# Side-chain substitutions in a minibinder for a Bacillales dehydrogenase

The target was a dehydrogenase from Bacillales, possibly a single domain of it: MSQLYRITRAFQENGESEASGISLEECKAYFASKPDFTYTTVFTVKGQTTMSIEGEFFMWSFGEAQIPFRHFQGDIYVSGTNKAVIPIMMEVAGDLRADVAEA

The starting binder was: MKRITIRKNPEFKLSSKEKKRYSKLITDIFEKYIDDSDGSLFIYAMALIEIKNSENFELIVEED

The two are predicted to dock like this:
């Protein structure tokens, strides 16, 4: 089963404050400075069934793969199934003064 | 071949009953047709999170 992580500020100071989450504007500004990330608003997986989801995505390029970082309601969601994502996920969390938690 | 899309729709508000129906439909579709790819599992997880935390989306299922 794949592991889903989220980069979140919910465990800091007062985790109940929705205004304390990672804003989309902050997220876009951060990832614009990162050369291996590309912004898109739709994530699509092709196969026997083609599946798409609209949202705010920052696609991490790793070799020929692209791994989505999705901003949703103050958090950034990342699949940890490919363990190569772990170091960059930790770097992003540190840079955004956030924590990594299982989602 | 099926195409499944979760689209934001800020003009549309799902009732609790409709969200429960969507949750069941999404689960059934993904259990039958999901492969083990990282991307497919991520979309499935994000679909369930969207249903739990949003009311402004639509689930679109198309046949080619």
């Amino acid at each position: 089963m794949s592991q889903l992580y989220r980069i979140t500020r919910a465990f800091q100071e007062n985790g109940e404050s929705e205004a304390s989450g990672i804003s989309l504007e902050e997220c876009k500004a951060y990832f614009a400075s990162k050369p291996d990330f590309t912004y898109t608003t739709v994530f699509t997986v092709k196969g026997q069934t083609t599946m798409s989801i609209e949202g705010e995505f920052f696609m991490w390029s790793f070799g020929e793969a692209q791994i989505p970082f999705r901003h949703f309601q103050g958090d950034i969601y990342v699949s940890g199934t490919n363990k190569a994502v772990i170091p960059i996920m930790m770097e992003v969390a540190g840079d955004l003064r956030a924590d990594v938690a299982e989602a | 071949m099926k195409r499944i899309t979760i689209r934001k729709n800020p003009e549309f508000k799902l009732s609790s009953k409709e969200k429960k129906r969507y949750s069941k439909l999404i689960t059934d579709i993904f259990e039958k047709y999901i492969d083990d790819s990282d991307g497919s599992l991520f979309i499935y997880a994000m679909a369930l999170i969207e249903i739990k935390n949003s009311e402004n989306f639509e689930l679109i299922v198309e046949e080619d």

All structures and binding effects described here were computed, and however plausible they seem, none was measured.

Step 1. The binder received arginine in place of Glu50, a residue in its second helix that formed a salt bridge with target Arg70 and lay against target Phe72. Predicted affinity decreased sharply. No reliable bound arrangement emerged, plausibly because an attraction to Arg70 had become a repulsion between positive charges.

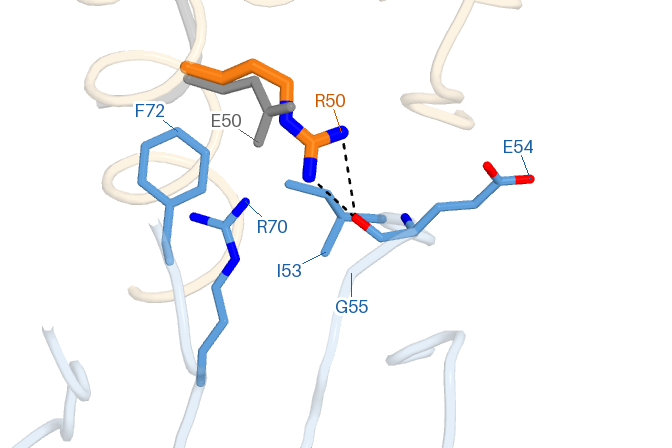
Arginine in place of Glu50 near target Arg70 and Phe72, with the old side chain gray, the new one orange and target residues blue. The close-ups each come from a single predicted structure, whose polar contacts are dashed; the description keeps to bonds found in a majority of the models.

Step 2. Alanines went in place of Asp38 and Leu41, which touched target Thr81 and Ser2, respectively. Predicted affinity hardly moved, and the starting design remained the incumbent, the best so far. Ala38 still reached Thr81, while Ala41 had no lasting partner, suggesting that neither original side chain contributed much.

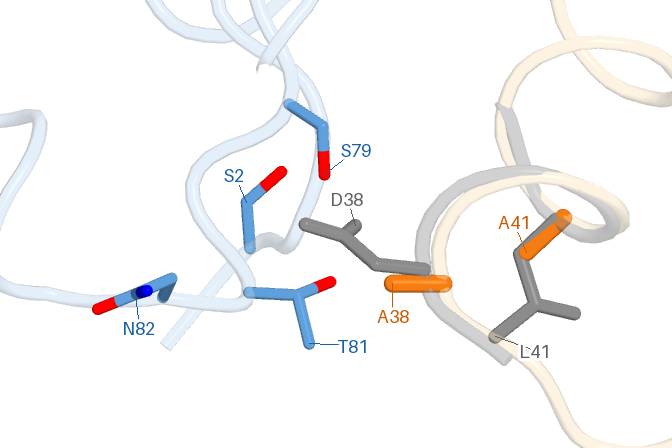
Alanines in place of Asp38 and Leu41, with target Ser2, Ser79 and Thr81.

Step 3. Phenylalanine was tried in place of Ile49, which rested against target Phe72 and Tyr77. The substitution was predicted to weaken binding. The new ring met the same two residues, so the contacts alone did not explain the loss.

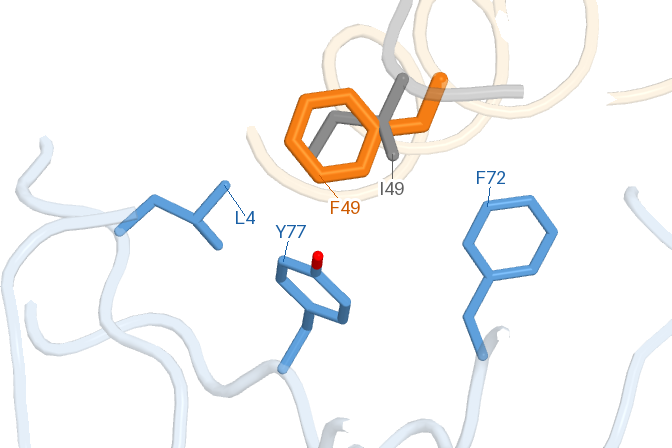
Phenylalanine in place of Ile49, beside target Leu4, Phe72 and Tyr77.

Step 4. On the binder's first strand, glutamine went in place of Arg3, which leaned on target Thr50. Binding was predicted to stay about the same, and arginine was retained. Glutamine only grazed Thr50, so that side-chain contact appeared dispensable.

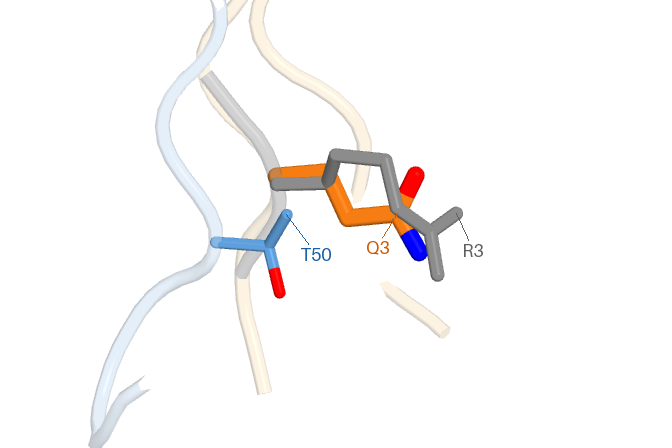
Glutamine in place of Arg3, next to target Thr50.

Step 5. This step combined glutamate in place of Ile4 with alanine in place of Glu50, the partner of target Arg70. Ile4 had touched target Thr49 and Met51 and made backbone hydrogen bonds to target Thr50 and Ser52. The pair was predicted to destabilize the complex severely. The binder shifted, losing the salt bridge and much of its pairing with the target strand. Either a charge in a hydrophobic spot or the missing bridge could have been responsible.

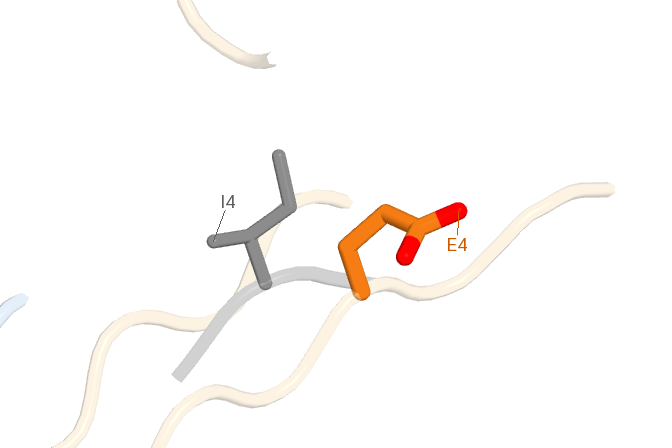
Glutamate in place of Ile4, with the previous binder overlaid on the new pose.

Step 6. The second helix received asparagine in place of Ser40 and arginine in place of Ala45. Serine had only brushed target Val45 and Met51, and alanine had scarcely reached target Leu4. Predicted affinity increased, making this design the incumbent. Asn40 now sat against Val45 and Arg45 against Leu4, while binder Ile34 and Met46 picked up target Thr49 and Phe72, respectively. The longer side chains probably filled gaps, though their contributions could not be separated.

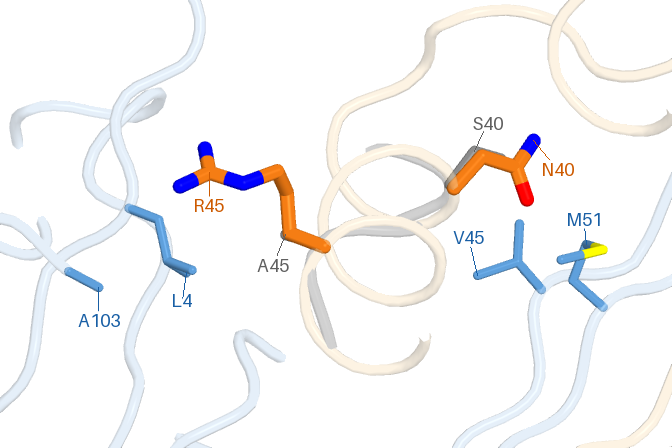
Asparagine in place of Ser40 and arginine in place of Ala45, with target Leu4, Val45 and Met51.

Step 7. Methionine went in place of Leu41, which skimmed target Ser2, and glutamate in place of Ile43, which nestled among target Phe43, Val45, Met51 and Ile53. A large decrease in predicted affinity followed. The binder adopted a different pose in which neither new residue held on to the target. The cost of burying a carboxylate in that hydrophobic patch was the likelier cause, although it was not tested alone.

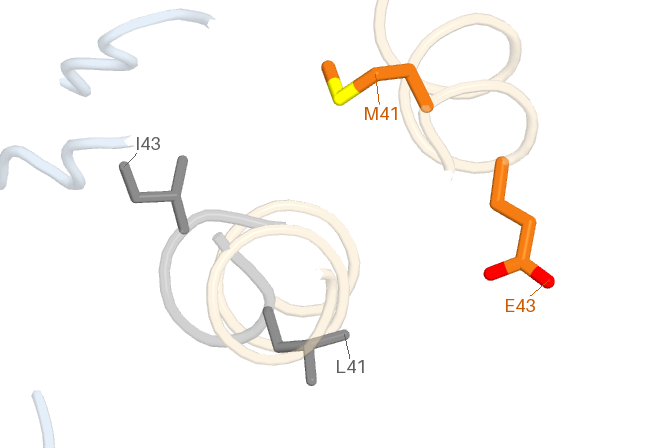
Glutamate in place of Ile43 and methionine in place of Leu41, with the previous binder overlaid on the new pose.

Step 8. Proline was put in place of Lys8, a first-strand residue with a backbone hydrogen bond to target Glu54. This was predicted to weaken binding. The bond disappeared and Pro8 made only glancing contact with Glu54, perhaps because proline restricts the backbone and lacks an amide hydrogen.

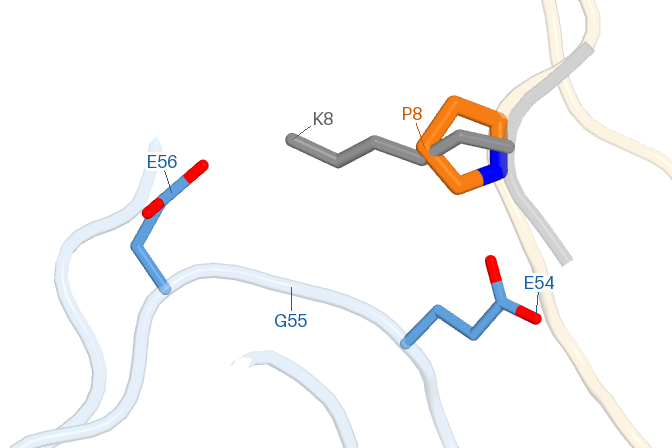
Proline in place of Lys8, near target Glu54, Gly55 and Glu56.

Step 9. Proline in place of Lys8 returned, joined by histidine in place of Arg3 and glutamine in place of Met46. On the target, Lys8 had contacted Glu54, Arg3 had touched Thr50, and Met46 had lain against Arg70, Phe72 and Tyr77. Together they were predicted to destabilize the complex greatly. In a shifted pose, His3 hydrogen-bonded to target Ser52, but Gln46 had no stable partner and binder Ile34, Asp38 and Asn40 lost contacts. No single substitution could be blamed.

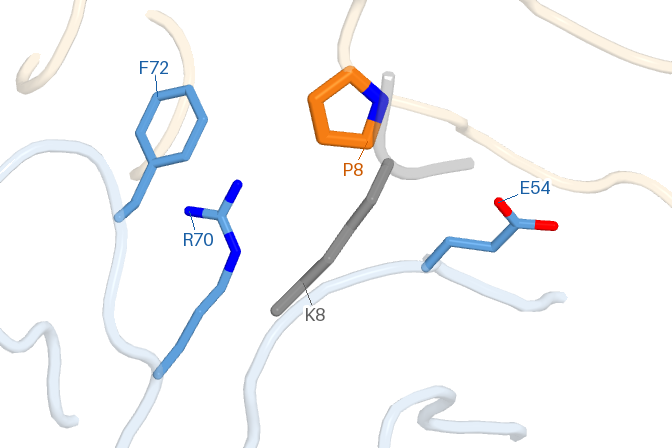
Proline in place of Lys8 near target Glu54, Arg70 and Phe72, with the previous binder overlaid on the new pose.

Step 10. The binder took proline in place of Lys8, aspartate in place of Glu50 and tyrosine in place of Glu55. Lys8 had bonded to target Glu54 and Glu50 to target Arg70, while Glu55, in a loop, had no regular partner. Predicted affinity increased, and all three entered the incumbent. Asp50 kept the salt bridge, and Tyr55 lay against target Phe72 and Gln73, hydrogen-bonding to the latter. Pro8 touched Glu54, which gained a salt bridge to binder Arg7. Since proline alone had been unfavorable, the benefit probably depended on one or both of its companions.

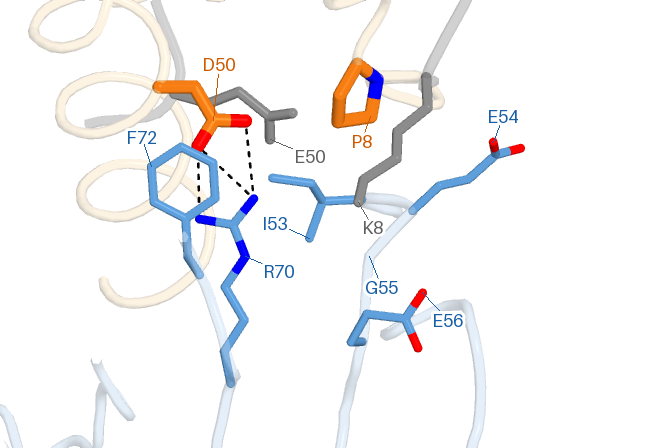
Aspartate in place of Glu50 and proline in place of Lys8, with target Glu54, Arg70 and Phe72.

Step 11. Glutamine was tried alone in place of Met46, which by then touched target Leu4, Arg70 and Tyr77. Predicted affinity was essentially unchanged, so methionine stayed. Glutamine lost Leu4 but kept the other two and hydrogen-bonded to Arg70, apparently an even trade.

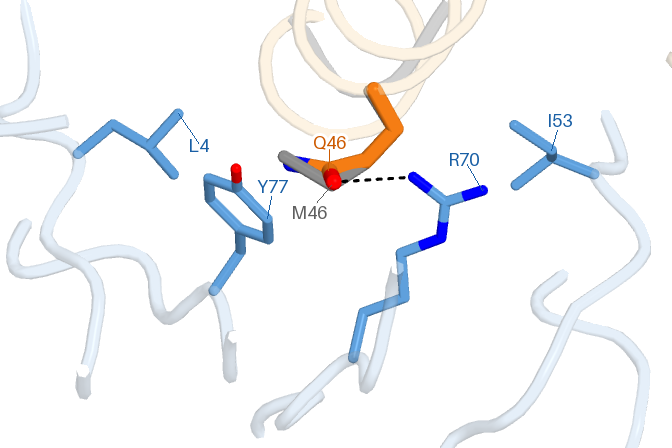
Glutamine in place of Met46, among target Leu4, Arg70 and Tyr77.

Step 12. Leucines went in place of Met1 and Ile4, and tyrosine in place of Phe42. Met1 had hardly reached the target, Ile4 had paired with its strand, and Phe42 had sat among target Leu4, Phe43, Pro68, Arg70, Tyr77 and Val78. The set was predicted to weaken binding. Tyr42 added hydrogen bonds to the target backbone, but neither leucine kept a contact, and binder Lys2 and Thr5 lost strand contacts too. Loosening the strand may have outweighed any gain in the pocket.

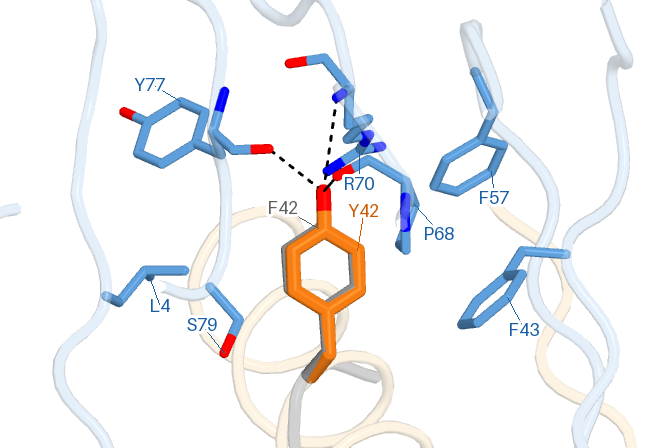
Tyrosine in place of Phe42, surrounded by target Leu4, Phe43, Pro68, Arg70 and Tyr77.

Step 13. Alanine went in place of Ile34, a loop residue touching target Thr49 and Met51. The substitution was predicted to stabilize the complex and was carried forward. Ala34 itself only brushed Met51, but binder Asn40 now settled against that methionine. The smaller side chain may have let its neighbors fit more closely.

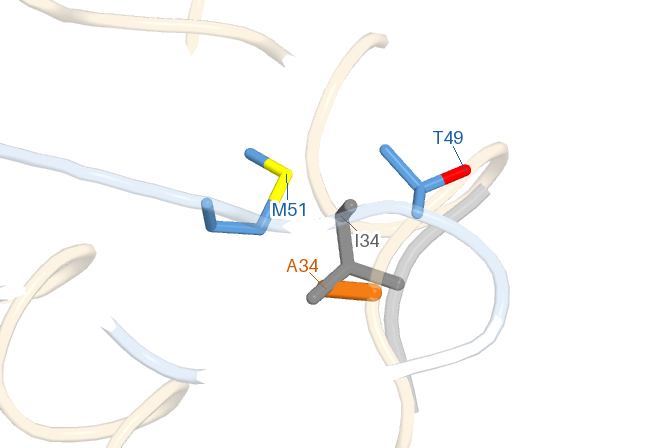
Alanine in place of Ile34, beside target Thr49 and Met51.

Step 14. Isoleucine in place of Lys2 came with histidine in place of Arg3 and glutamine in place of Met46. The two strand residues had lain along target Thr49 and Thr50, and Met46 against target Leu4, Arg70 and Tyr77. Predicted affinity held level, and the incumbent stood. The strand contacts survived, Gln46 again hydrogen-bonded to Arg70, and binder Asp38 gained hydrogen bonds to target Ser79 and Thr81, with no evident net benefit.

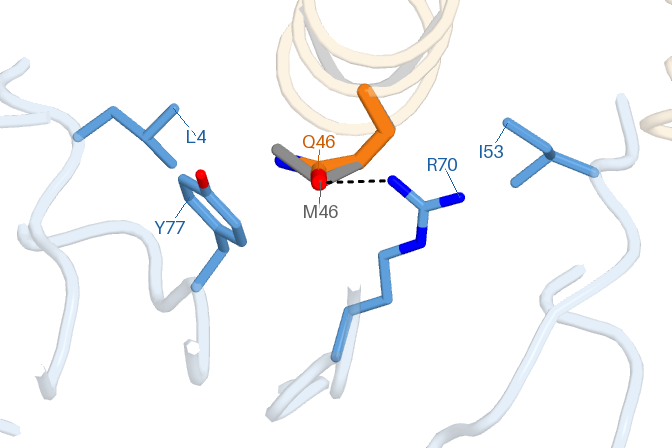
Glutamine in place of Met46, with target Leu4, Ile53, Arg70 and Tyr77.

Step 15. In the first helix, phenylalanine went in place of Tyr33, which rested on target Thr49. Predicted affinity decreased steeply. Phe33 made no consistent contact, binder Phe30 and Asn40 both lost target Met51, and Asn40 also lost target Val45. Only a hydroxyl had been removed, so it may have helped position this region, though no hydrogen bond from it to the target was seen.

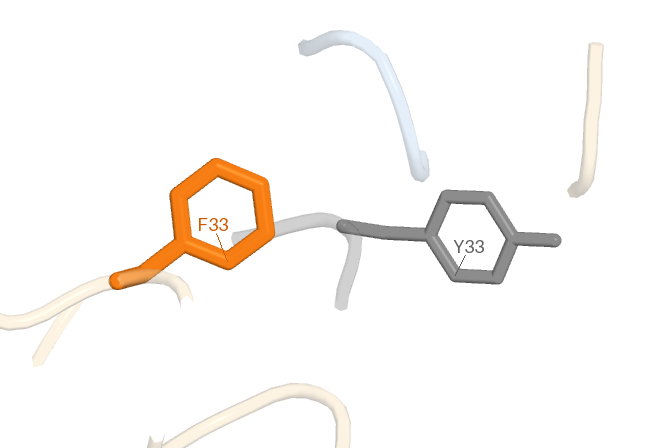
Phenylalanine in place of Tyr33, with the previous binder overlaid on the new pose.

Step 16. Isoleucine in place of Lys2 and histidine in place of Arg3, along target Thr49 and Thr50, were combined with glutamate in place of Asp35, a loop residue without a stable target partner. No appreciable change in binding was predicted, and none was kept. Glu35 reached the backbone of target Gln48. The strand contacts persisted, probably because backbone pairing asks little of these two side chains.

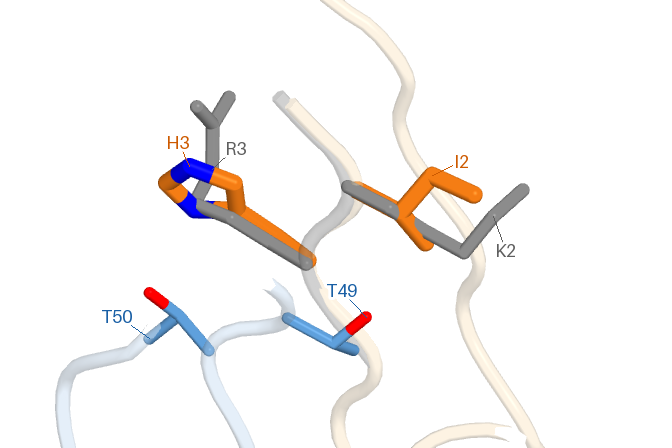
Isoleucine in place of Lys2 and histidine in place of Arg3, along target Thr49 and Thr50.

Step 17. Histidine in place of Arg3, the neighbor of target Thr50, was paired with serine in place of Ala47, which lightly touched target Ile53. The combination was predicted to weaken binding drastically, and no dependable pose was found. Histidine had been tolerated in steps 14 and 16, so suspicion fell on serine, whose hydroxyl might suit neither the helix nor a hydrophobic neighbor. It was not tested alone, however.

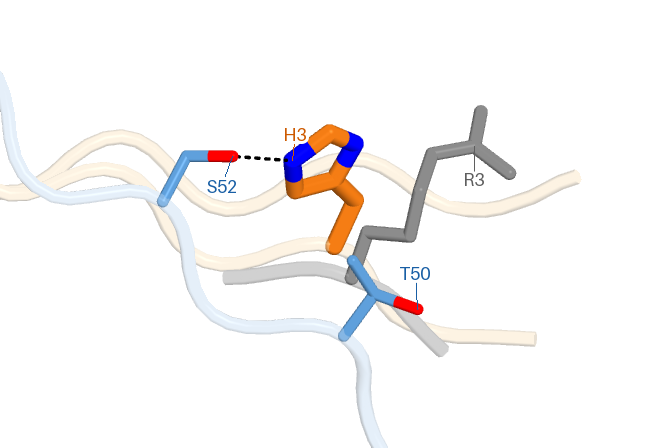
Histidine in place of Arg3, near target Thr50 and Ser52.

Step 18. Glutamate was restored in place of Asp50, which bridged to target Arg70 and touched target Phe72. The result was a large decrease in predicted affinity. Glutamate kept both interactions, yet binder Lys2, Asn40 and Phe42 lost target Thr49, Met51 and Arg70, respectively. Accommodating the extra methylene probably disturbed the fit elsewhere.

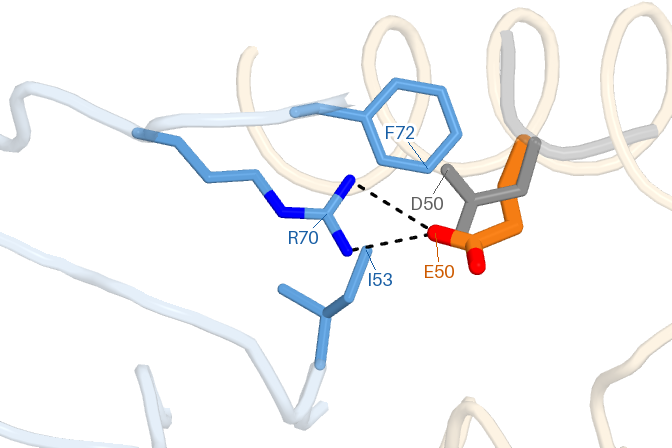
Glutamate in place of Asp50, with target Ile53, Arg70 and Phe72.

Step 19. Glutamine went in place of Glu18 in the first helix, and glutamate in place of Asp35, neither original residue having a persistent target contact. Predicted affinity stayed much the same, as did the choice of incumbent. Gln18 found no partner, and Glu35 again hydrogen-bonded to the backbone of target Gln48, perhaps gaining little over bonding to water.

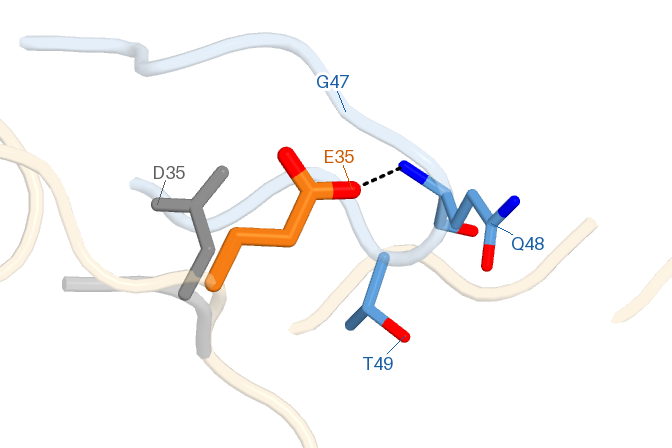
Glutamate in place of Asp35, near target Gly47, Gln48 and Thr49.

The best design overall came from step 13 and was predicted to bind far more strongly than the start. It carried Pro8, Ala34, Asn40, Arg45, Asp50 and Tyr55: MKRITIRPNPEFKLSSKEKKRYSKLITDIFEKYADDSDGNLFIYRMALIDIKNSYNFELIVEED

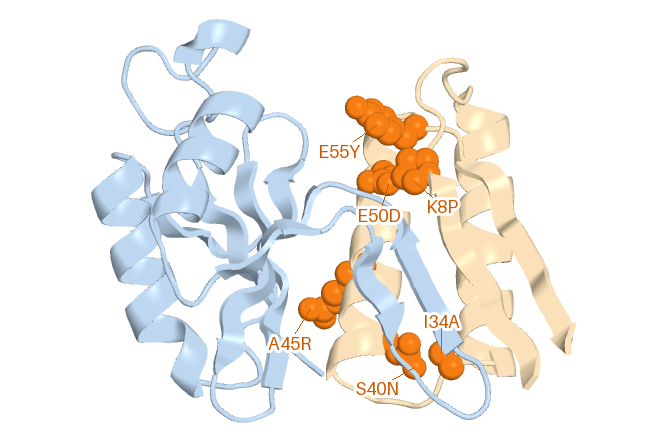
The final complex, with the target pale blue, the binder pale orange and side chains that differ from the start as orange spheres.

For this target, the predictions favored a binder whose first strand paired through the backbones of positions 2, 4 and 6 with target Thr50, Ser52 and Glu54. Positions 2 and 3 tolerated other side chains, whereas both designs that replaced Ile4 lost ground. On the second helix, binder Phe42 and Ile43 filled the main hydrophobic sites, position 49 preferred isoleucine to phenylalanine, and position 46 accepted methionine or, in the later designs, glutamine. Position 50 called for a short acidic side chain facing target Arg70.

Around that core, the predictions favored binder Tyr33 with its hydroxyl and a small residue at 34. Asn40, Arg45 and Tyr55 extended the interface, though each arrived with other substitutions. The clearest things to avoid were a positive or longer side chain at 50 and phenylalanine at 33 or 49, followed less certainly by glutamate at 4 or 43 and serine at 47. Proline at 8 was unfavorable alone and was kept only alongside Asp50 and Tyr55.